# Editing a minibinder against a Thiomicrorhabdus globin

Target, a globin from Thiomicrorhabdus: MNTPKTSPGSCPVSPAFRREDYPDAPFPDQEIYQHLGEESIRKLIRRHHRLMRTSHIGHLFGKDDQRFERIIEYTCDYFVEMLGGPKYFTGQRGEPRLGRRHRPFALTPADREAWLDFFRQALMENAIPQEIAQNLWNWVEPLSMRFLTPRIAPQQLQRMYLYTDKTGKTDD

Starting binder: FDFEKNLRQLLKNYEFEDFDELYDYVYDDEADFYRVMGLPVDGEFKREFKEEYEEEMKEIYRKHKS

Predicted complex (target, then binder):
């Protein structure tokens, strides 16, 4: 009931979609922190961000190295907490306002795909165990759809899979 | 994040009866985002959202309707 309604006879420009139309993004296993350890999680996130920074989407991070390091630290705190670690992220309520911290960029669908490709690469390079990597992927892949600006109906977005070779796991 | 661009796109695509309906829609969308991120949607979230966005939303809405 809280979603806007297209009036009878109006001509909507884009398809309406509901929050329920997004694929499920189950929260990751909170035991991952105990299995990987805090430093392993931080190494994963740092590697992911450095891959993005030196790539064709690196412009999203600007040129300020100190700001980039703060983004990494903030993201690490979030992942550590979500994976069952200390509450570094939600325990810090004095940061600049709401919303802009969790949506720092105007992302396109192509930016999302690159983000995910580099996350996959970081998982592999850091030798994250397959079951843990898949659990993380089941969370971040659908969650990333909510980072797009402007919002795009999930039916228009490509599903991305952790394994994309001839194994049959990810060929859609 | 270009909030103004997104809000203008929303107003082009949907009809809202009044500002309150627009405000509630955008608020509910942000609250949903917080929930899926595992973040609290409490009184502080409500106050911060209003403080950050309400006046900008009013200005953009008035211009859209003018």
């Amino acid at each position: 009931m809280n979603t806007p309604k297209t009036s009878p006879g109006s001509c909507p420009v884009s398809p309406a979609f509901r929050r329920e139309d997004y694929p499920d993004a189950p929260f990751p296993d909170q035991e991952i922190y105990q299995h990987l350890g805090e430093e392993s999680i931080r190494k994963l996130i740092r590697r992911h961000h450095r891959l993005m920074r030196t790539s064709h989407i690196g412009h999203l991070f600007g040129k300020d190295d100190q700001r980039f390091e703060r983004i990494i630290e903030y993201t690490c705190d979030y992942f550590v907490e979500m994976l069952g670690g200390p509450k570094y992220f939600t325990g810090q309520r004095g940061e600049p306002r709401l919303g802009r911290r969790h949506r720092p960029f105007a992302l396109t669908p192509a930016d999302r795909e690159a983000w995910l490709d580099f996350f996959r690469q970081a998982l592999m390079e850091n030798a994250i165990p397959q079951e843990i990597a898949q659990n993380l992927w089941n969370w971040v892949e659908p969650l990333s759809m909510r980072f797009l600006t402007p919002r795009i109906a999930p039916q228009q977005l490509q599903r991305m899979y952790l394994y994309t070779d001839k194994t049959g796991k990810t060929d859609d | 994040f270009d909030f103004e661009k997104n809000l203008r796109q929303l107003l082009k695509n949907y009809e809202f009866e009044d500002f309150d309906e627009l405000y509630d829609y955008v608020y509910d969308d942000e609250a949903d985002f917080y929930r899926v991120m595992g973040l609290p949607v409490d009184g502080e979230f409500k106050r911060e959202f209003k403080e950050e966005y309400e006046e900008e939303m009013k200005e953009i809405y008035r211009k859209h309707k003018s």

All structures here are predictions, and every verdict on binding was computed from their interfaces rather than measured.

## Asp32Tyr

The Asp32Tyr variant was expected to bind more weakly than the starting binder, which remained the template for editing. In the binder's second helix, Asp32 had formed a salt bridge with target Arg146 and rested against target Arg19. Tyrosine gave no reliable pose, perhaps because a bulky, neutral ring was a poor partner for these arginines.

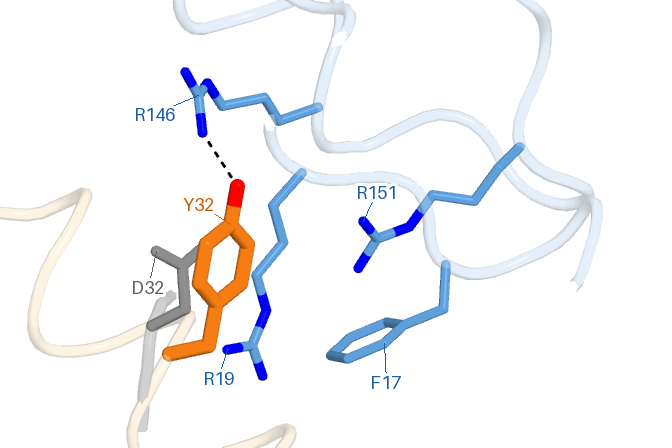
Asp32Tyr beside target Arg19 and Arg146, with the old side chain gray, the new one orange and target residues blue. Here and below, any dashes link polar atoms that lie close in one sampled model; the description keeps to bonds found in a majority of the models.

## Asn13Glu and Glu51Lys

Together, Asn13Glu and Glu51Lys boosted predicted affinity, and this design became the template. Asn13, in the first helix, had only grazed the target, and neither new side chain made a lasting contact. Elsewhere, binder Asn6 gained a hydrogen bond to the backbone of target Arg151, and binder Tyr14 settled against target Pro15. The benefit seemed indirect and could not be assigned to either edit.

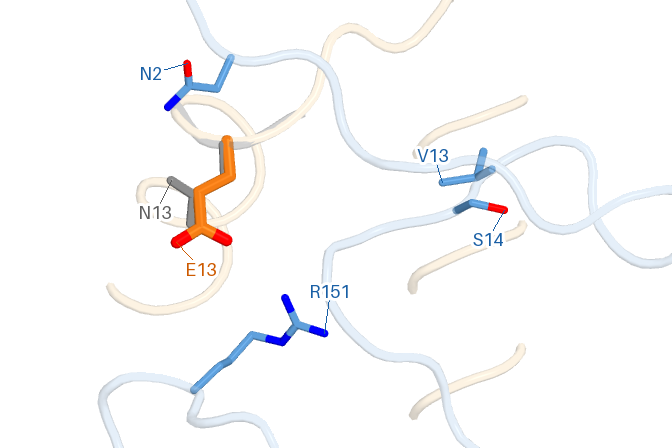
Asn13Glu with target Val13, Ser14 and Arg151.

## Lys5Glu and Glu15Asp

According to the prediction, the design with Lys5Glu and Glu15Asp bound worse than the template. Binder Lys5 had leaned on target Thr149, a contact glutamate did not keep, while Asp15, in a loop, newly touched the target's own Lys5. The pose shifted, and binder Asp2 also lost its hold on Thr149. Either edit could have been responsible.

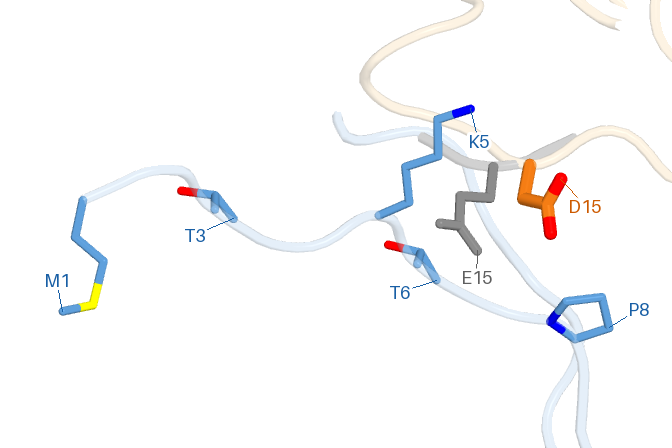
Glu15Asp with target Thr3, Lys5 and Thr6.

## Glu30Phe and Glu48Leu

With Glu30Phe and Glu48Leu, predicted affinity fell sharply. Binder Glu30 had formed a salt bridge with target Arg103, whereas phenylalanine merely brushed target Gly99. Position 48, in the third helix, only skimmed the target before and after. The binder shifted and lost hydrogen bonds at its N-terminus. The missing charge pair was a plausible cause, though the edits were not separated.

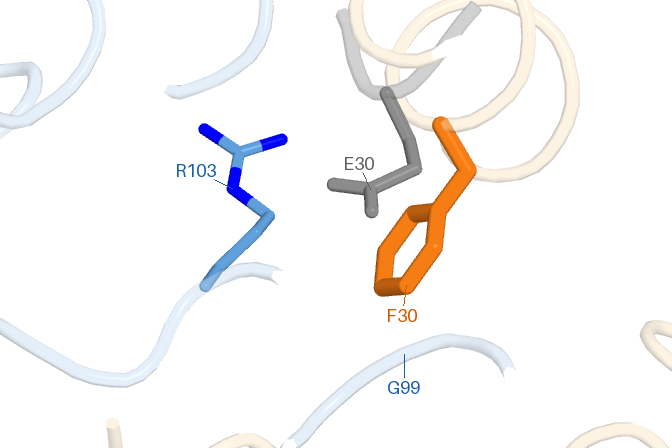
Glu30Phe with target Gly99 and Arg103.

## Phe1Tyr and Glu30Gln

Given Phe1Tyr and Glu30Gln, the model expected diminished binding. Tyr1 still lay against target Arg103, but lacked the backbone hydrogen bonds that Phe1 had made to it and to target Phe105. Gln30, similar to glutamate in shape but uncharged, lost the Arg103 salt bridge. The pose moved, and neither edit could be blamed alone.

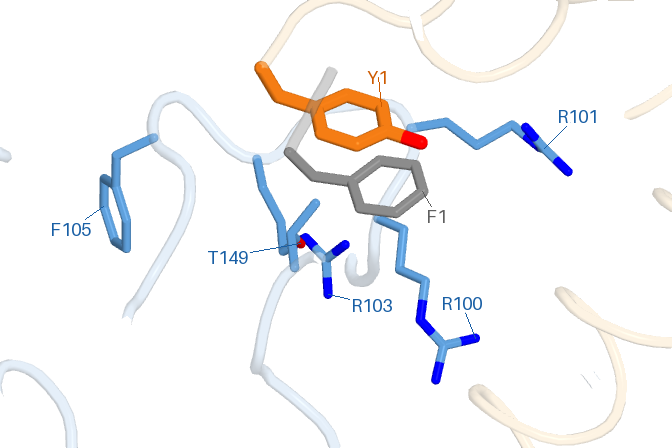
Phe1Tyr near target Arg103, Phe105 and Thr149, with the old binder laid onto the new pose.

## Phe33Leu

Carrying Phe33Leu, the binder improved in predicted binding and became the new template. Leucine, in the second helix, kept the ring's contacts with target Arg103, Arg146 and Phe147, and binder Met37 now reached target His102. The smaller hydrophobic side chain may have let the helix sit more snugly.

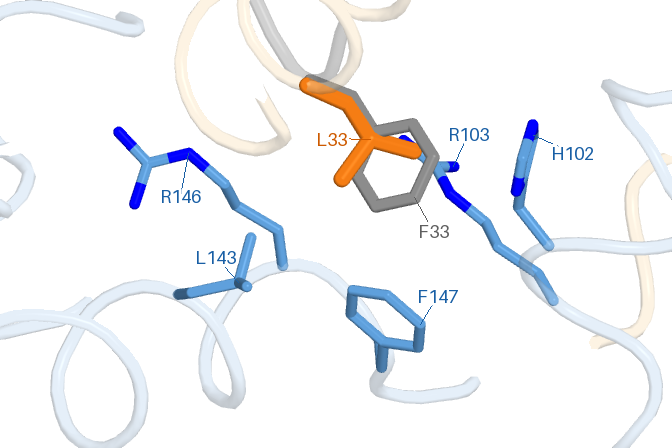
Phe33Leu among target His102, Arg103, Arg146 and Phe147.

## Glu56Lys

One would expect the Glu56Lys variant to bind about as tightly as the template, which was retained. Glu56, in the third helix, had paired with target Arg100, and lysine found no stable partner. Even reversing the charge made little difference, suggesting that this salt bridge contributed little.

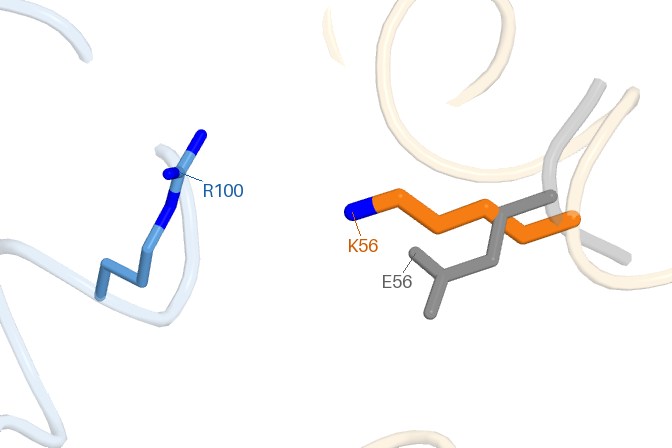
Glu56Lys with target Arg100.

## Asp32Asn

Asp32Asn severely compromised predicted affinity. Asparagine kept roughly the size of aspartate but could not form its salt bridge with target Arg146, and no dependable pose emerged. Since tyrosine had also fared poorly here, the negative charge, more than size, seemed to be what mattered.

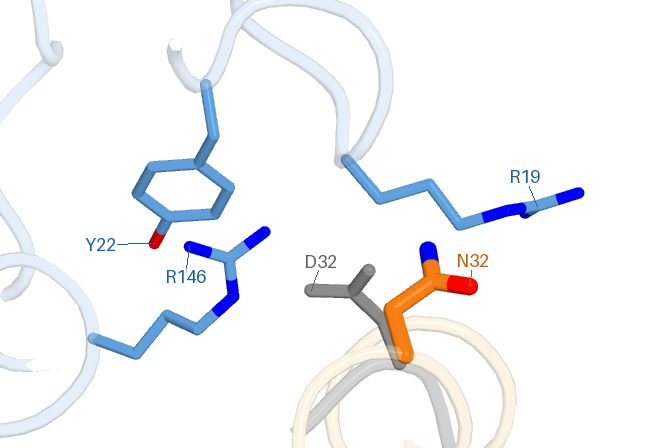
Asp32Asn near target Arg19 and Arg146, with the variant laid onto the template's pose.

## Met37Phe

The Met37Phe variant was predicted to bind far worse than the template. Late in the second helix, Met37 had nestled among target Tyr78, His102, Leu143 and Phe147, with its backbone hydrogen-bonded to Tyr78. The variant could not be placed with confidence. A flexible methionine presumably fitted this largely hydrophobic pocket in a way that a rigid ring could not.

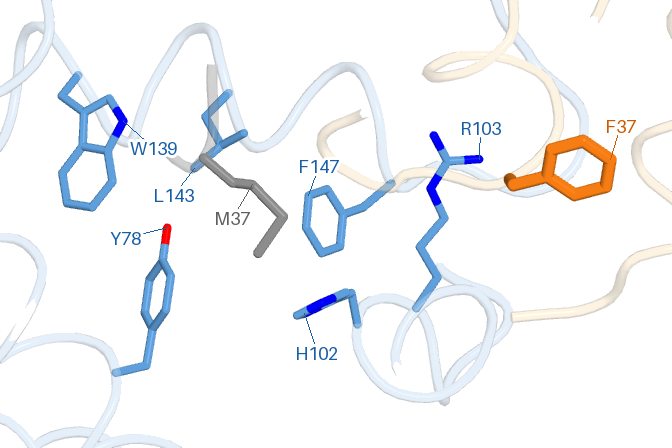
Met37Phe among target Tyr78, His102, Leu143 and Phe147, with the variant laid onto the template's pose.

## Phe16Ile

With Phe16Ile, predicted affinity stayed about level, and the template was kept. Neither side chain at this loop position held on to the target. The pose did shift, with binder Phe1 trading target Arg103 and Phe105 for Arg100, Thr149 and Pro150, so the new contacts may have offset the lost ones.

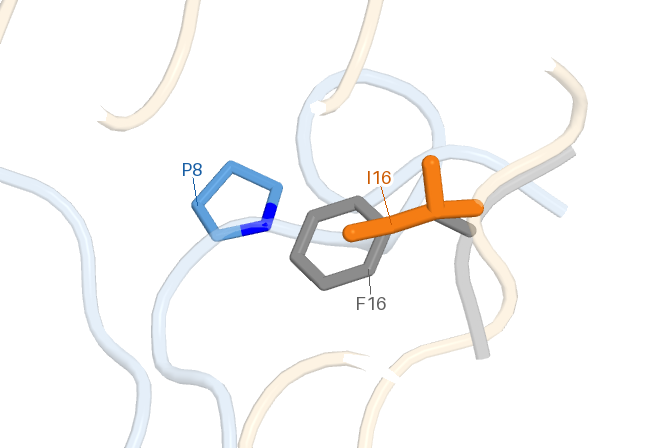
Phe16Ile with target Pro8.

## Phe1Met and Met37Phe

For Phe1Met combined with Met37Phe, the model expected greatly diminished binding. No trustworthy pose remained to show Phe1's former backbone bonds to target residues 103 to 105 or Met37's pocket contacts. Met37Phe had been as disruptive alone, so this design revealed little about methionine at position 1.

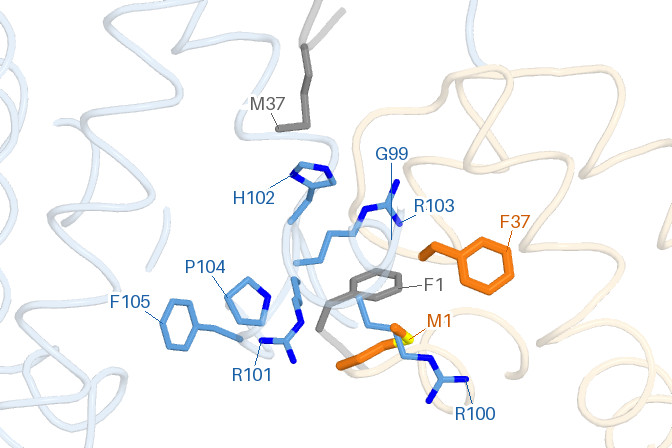
Phe1Met and Met37Phe with target residues Gly99 to Phe105, the variant laid onto the template's pose.

## Phe3Met

Bearing Phe3Met, the binder was essentially unchanged in predicted binding, and the edit was not kept. Phe3, in the first helix, had just grazed target Arg100, and methionine made no persistent contact. Binder Phe1 and Asn6 lost hydrogen bonds to target Phe105 and Leu148, respectively, apparently at little cost.

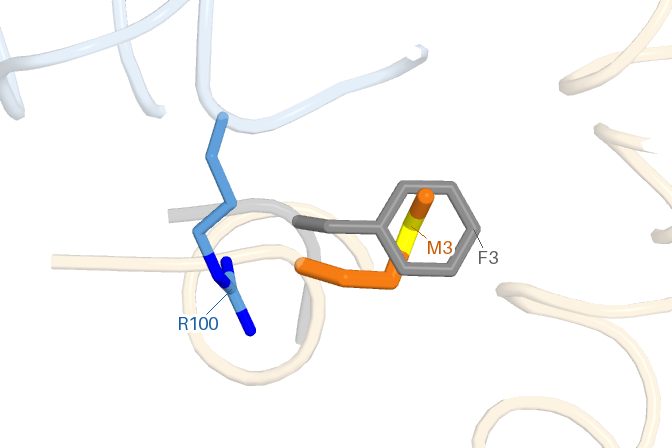
Phe3Met with target Arg100.

## Glu13Thr and Gly38Ala

The design with Glu13Thr and Gly38Ala was expected to bind far more weakly than the template. It had no convincing pose. Glu13 had made no regular contact, while Gly38, just past the second helix, had lightly touched target Phe27 and Met82. Alanine may have crowded that spot or resisted a backbone turn that glycine allows, but neither edit was tried alone.

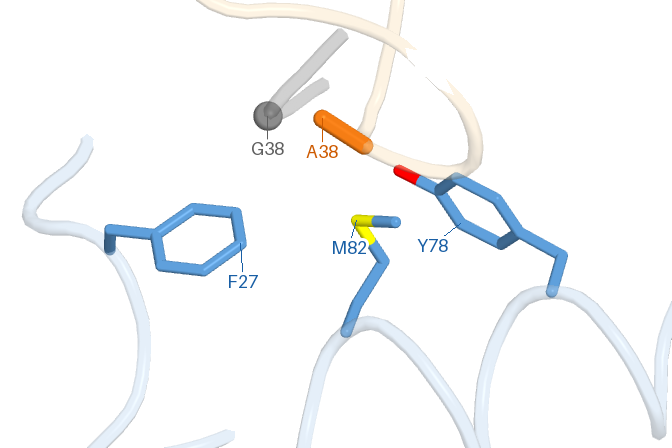
Gly38Ala near target Phe27, Tyr78 and Met82, with the variant laid onto the template's pose.

## Leu39Asn

Leu39Asn greatly weakened predicted affinity. In the loop after the second helix, Leu39 had pressed against target Phe89 and His102, whereas asparagine scarcely reached target Thr90. Several contacts near the binder's N-terminus also disappeared. A polar amide was probably a poor replacement for a hydrophobic side chain against these rings.

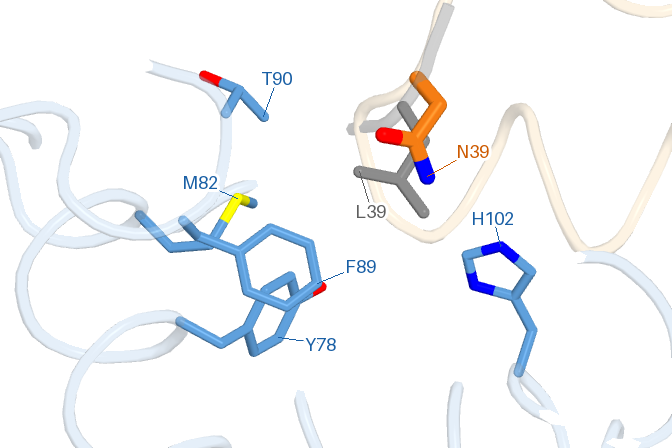
Leu39Asn with target Phe89, Thr90 and His102.

## Phe1Leu

By the prediction, the Phe1Leu variant bound worse than the template. Phe1 had rested on target Arg103 and made backbone hydrogen bonds with Arg103, Pro104 and Phe105. Leucine kept none of these and only brushed target Leu107. An aromatic ring may have helped hold the terminal backbone against this target loop.

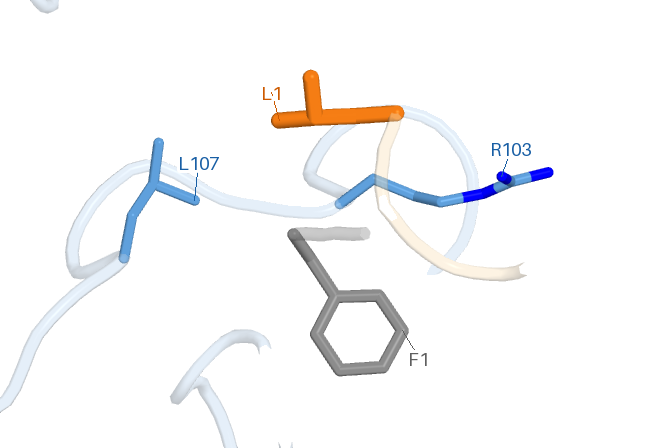
Phe1Leu near target Arg103 and Leu107, with the old binder laid onto the new pose.

## Glu15Met

After Glu15Met, affinity was predicted to stay much the same, so the template stood. This loop residue went from skimming target Lys5 and Ser7 to skimming target Ser10. Binder Glu30 gained a hydrogen bond to the backbone of target Gly99, without evident benefit. Position 15 seemed too peripheral for its charge to matter.

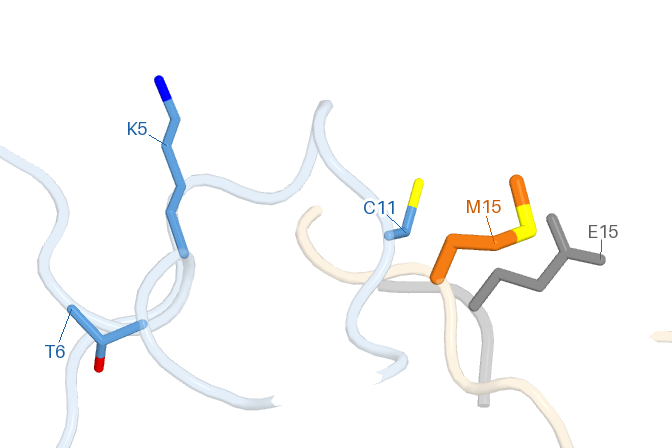
Glu15Met with target Lys5, Thr6 and Cys11.

## Lys5Pro

Given Lys5Pro, the model expected reduced binding. Like glutamate earlier, proline lost the contact of binder Lys5 with target Thr149. Binder Phe1 also lost its backbone bonds to target Arg103 and Phe105. Lysine's long side chain may have helped seat the first helix, and proline, lacking an amide hydrogen, could also have distorted it.

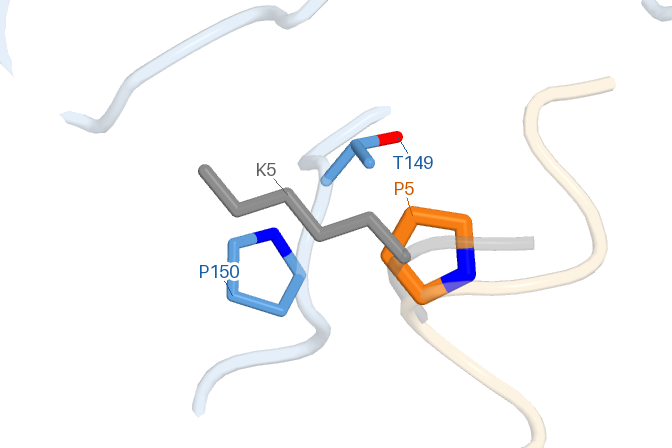
Lys5Pro with target Thr149 and Pro150.

## Phe1Tyr

With Phe1Tyr alone, the binder improved in predicted binding and replaced the template. Tyr1 kept the backbone bonds to target Arg103 and Phe105, though not Pro104, and added packing against target Phe147 and Leu148. Binder Tyr34 also gained a hydrogen bond to target His102. This supported a preference for an aromatic ring here. It also pointed to Glu30Gln as the liability in the earlier pairing, although that design had lacked Leu33.

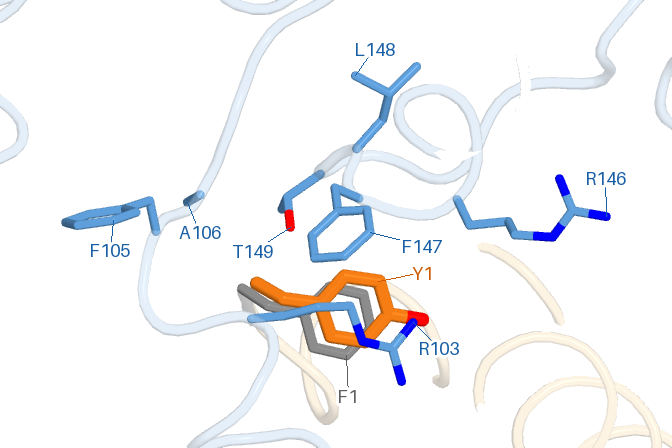
Phe1Tyr with target Arg103, Phe105, Phe147 and Leu148.

## Phe49Tyr

One would expect the Phe49Tyr variant to bind more weakly than the template, and it was set aside. Phe49, in the third helix, had lain against target Leu98, which tyrosine hardly touched. Binder Tyr1 also lost its backbone bonds to target Arg103 and Phe105. The added hydroxyl may have suited this nonpolar contact poorly, though the distant losses had no clear explanation.

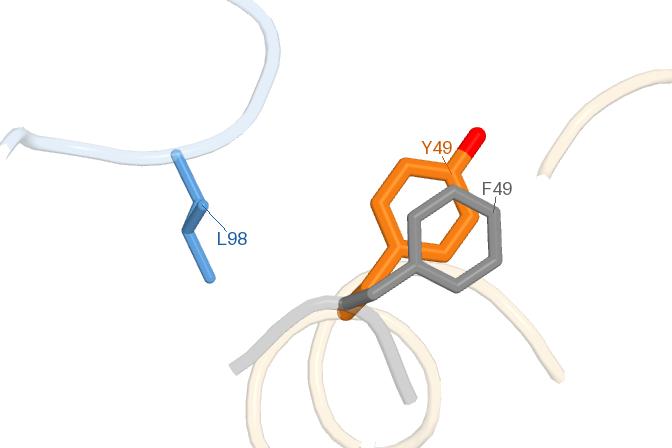
Phe49Tyr with target Leu98.

## The resulting design

The best design carried Phe1Tyr, Asn13Glu, Phe33Leu and Glu51Lys. It had a confidently modelled interface and was predicted to bind far better than the starting binder.

Final binder: YDFEKNLRQLLKEYEFEDFDELYDYVYDDEADLYRVMGLPVDGEFKREFKKEYEEEMKEIYRKHKS

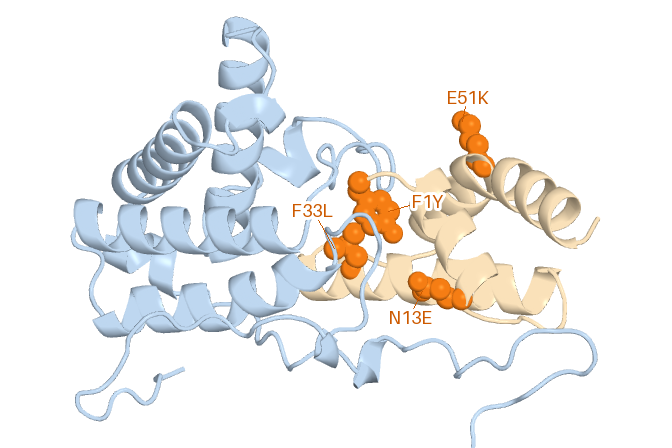
The final complex, with the target pale blue, the binder pale orange and the side chains that differ from the start as orange spheres.

## What the predictions favored

The binder's second helix and following loop carried the core of the interface. The predictions favored aspartate at position 32 against target Arg146 and, less directly, glutamate at 30 against target Arg103. Beside these charges they favored well-fitted hydrophobic side chains: leucine at 33 against target Phe147, flexible methionine at 37 among target Tyr78, His102 and Leu143, and leucine at 39 against target Phe89.

Around this core, they preferred an aromatic residue at binder position 1, ideally tyrosine, with its backbone bonded to target Arg103 and Phe105. They also preferred Lys5 against target Thr149 and Phe49 against target Leu98. Binder positions 3, 15, 16 and 56 tolerated the single edits tried.

The edits to avoid, by these predictions, were neutralizing position 32, putting a ring at 37, making 39 polar and placing proline at 5. Removing the charge at 30 or enlarging Gly38 also looked risky, though the evidence for both came only from paired edits.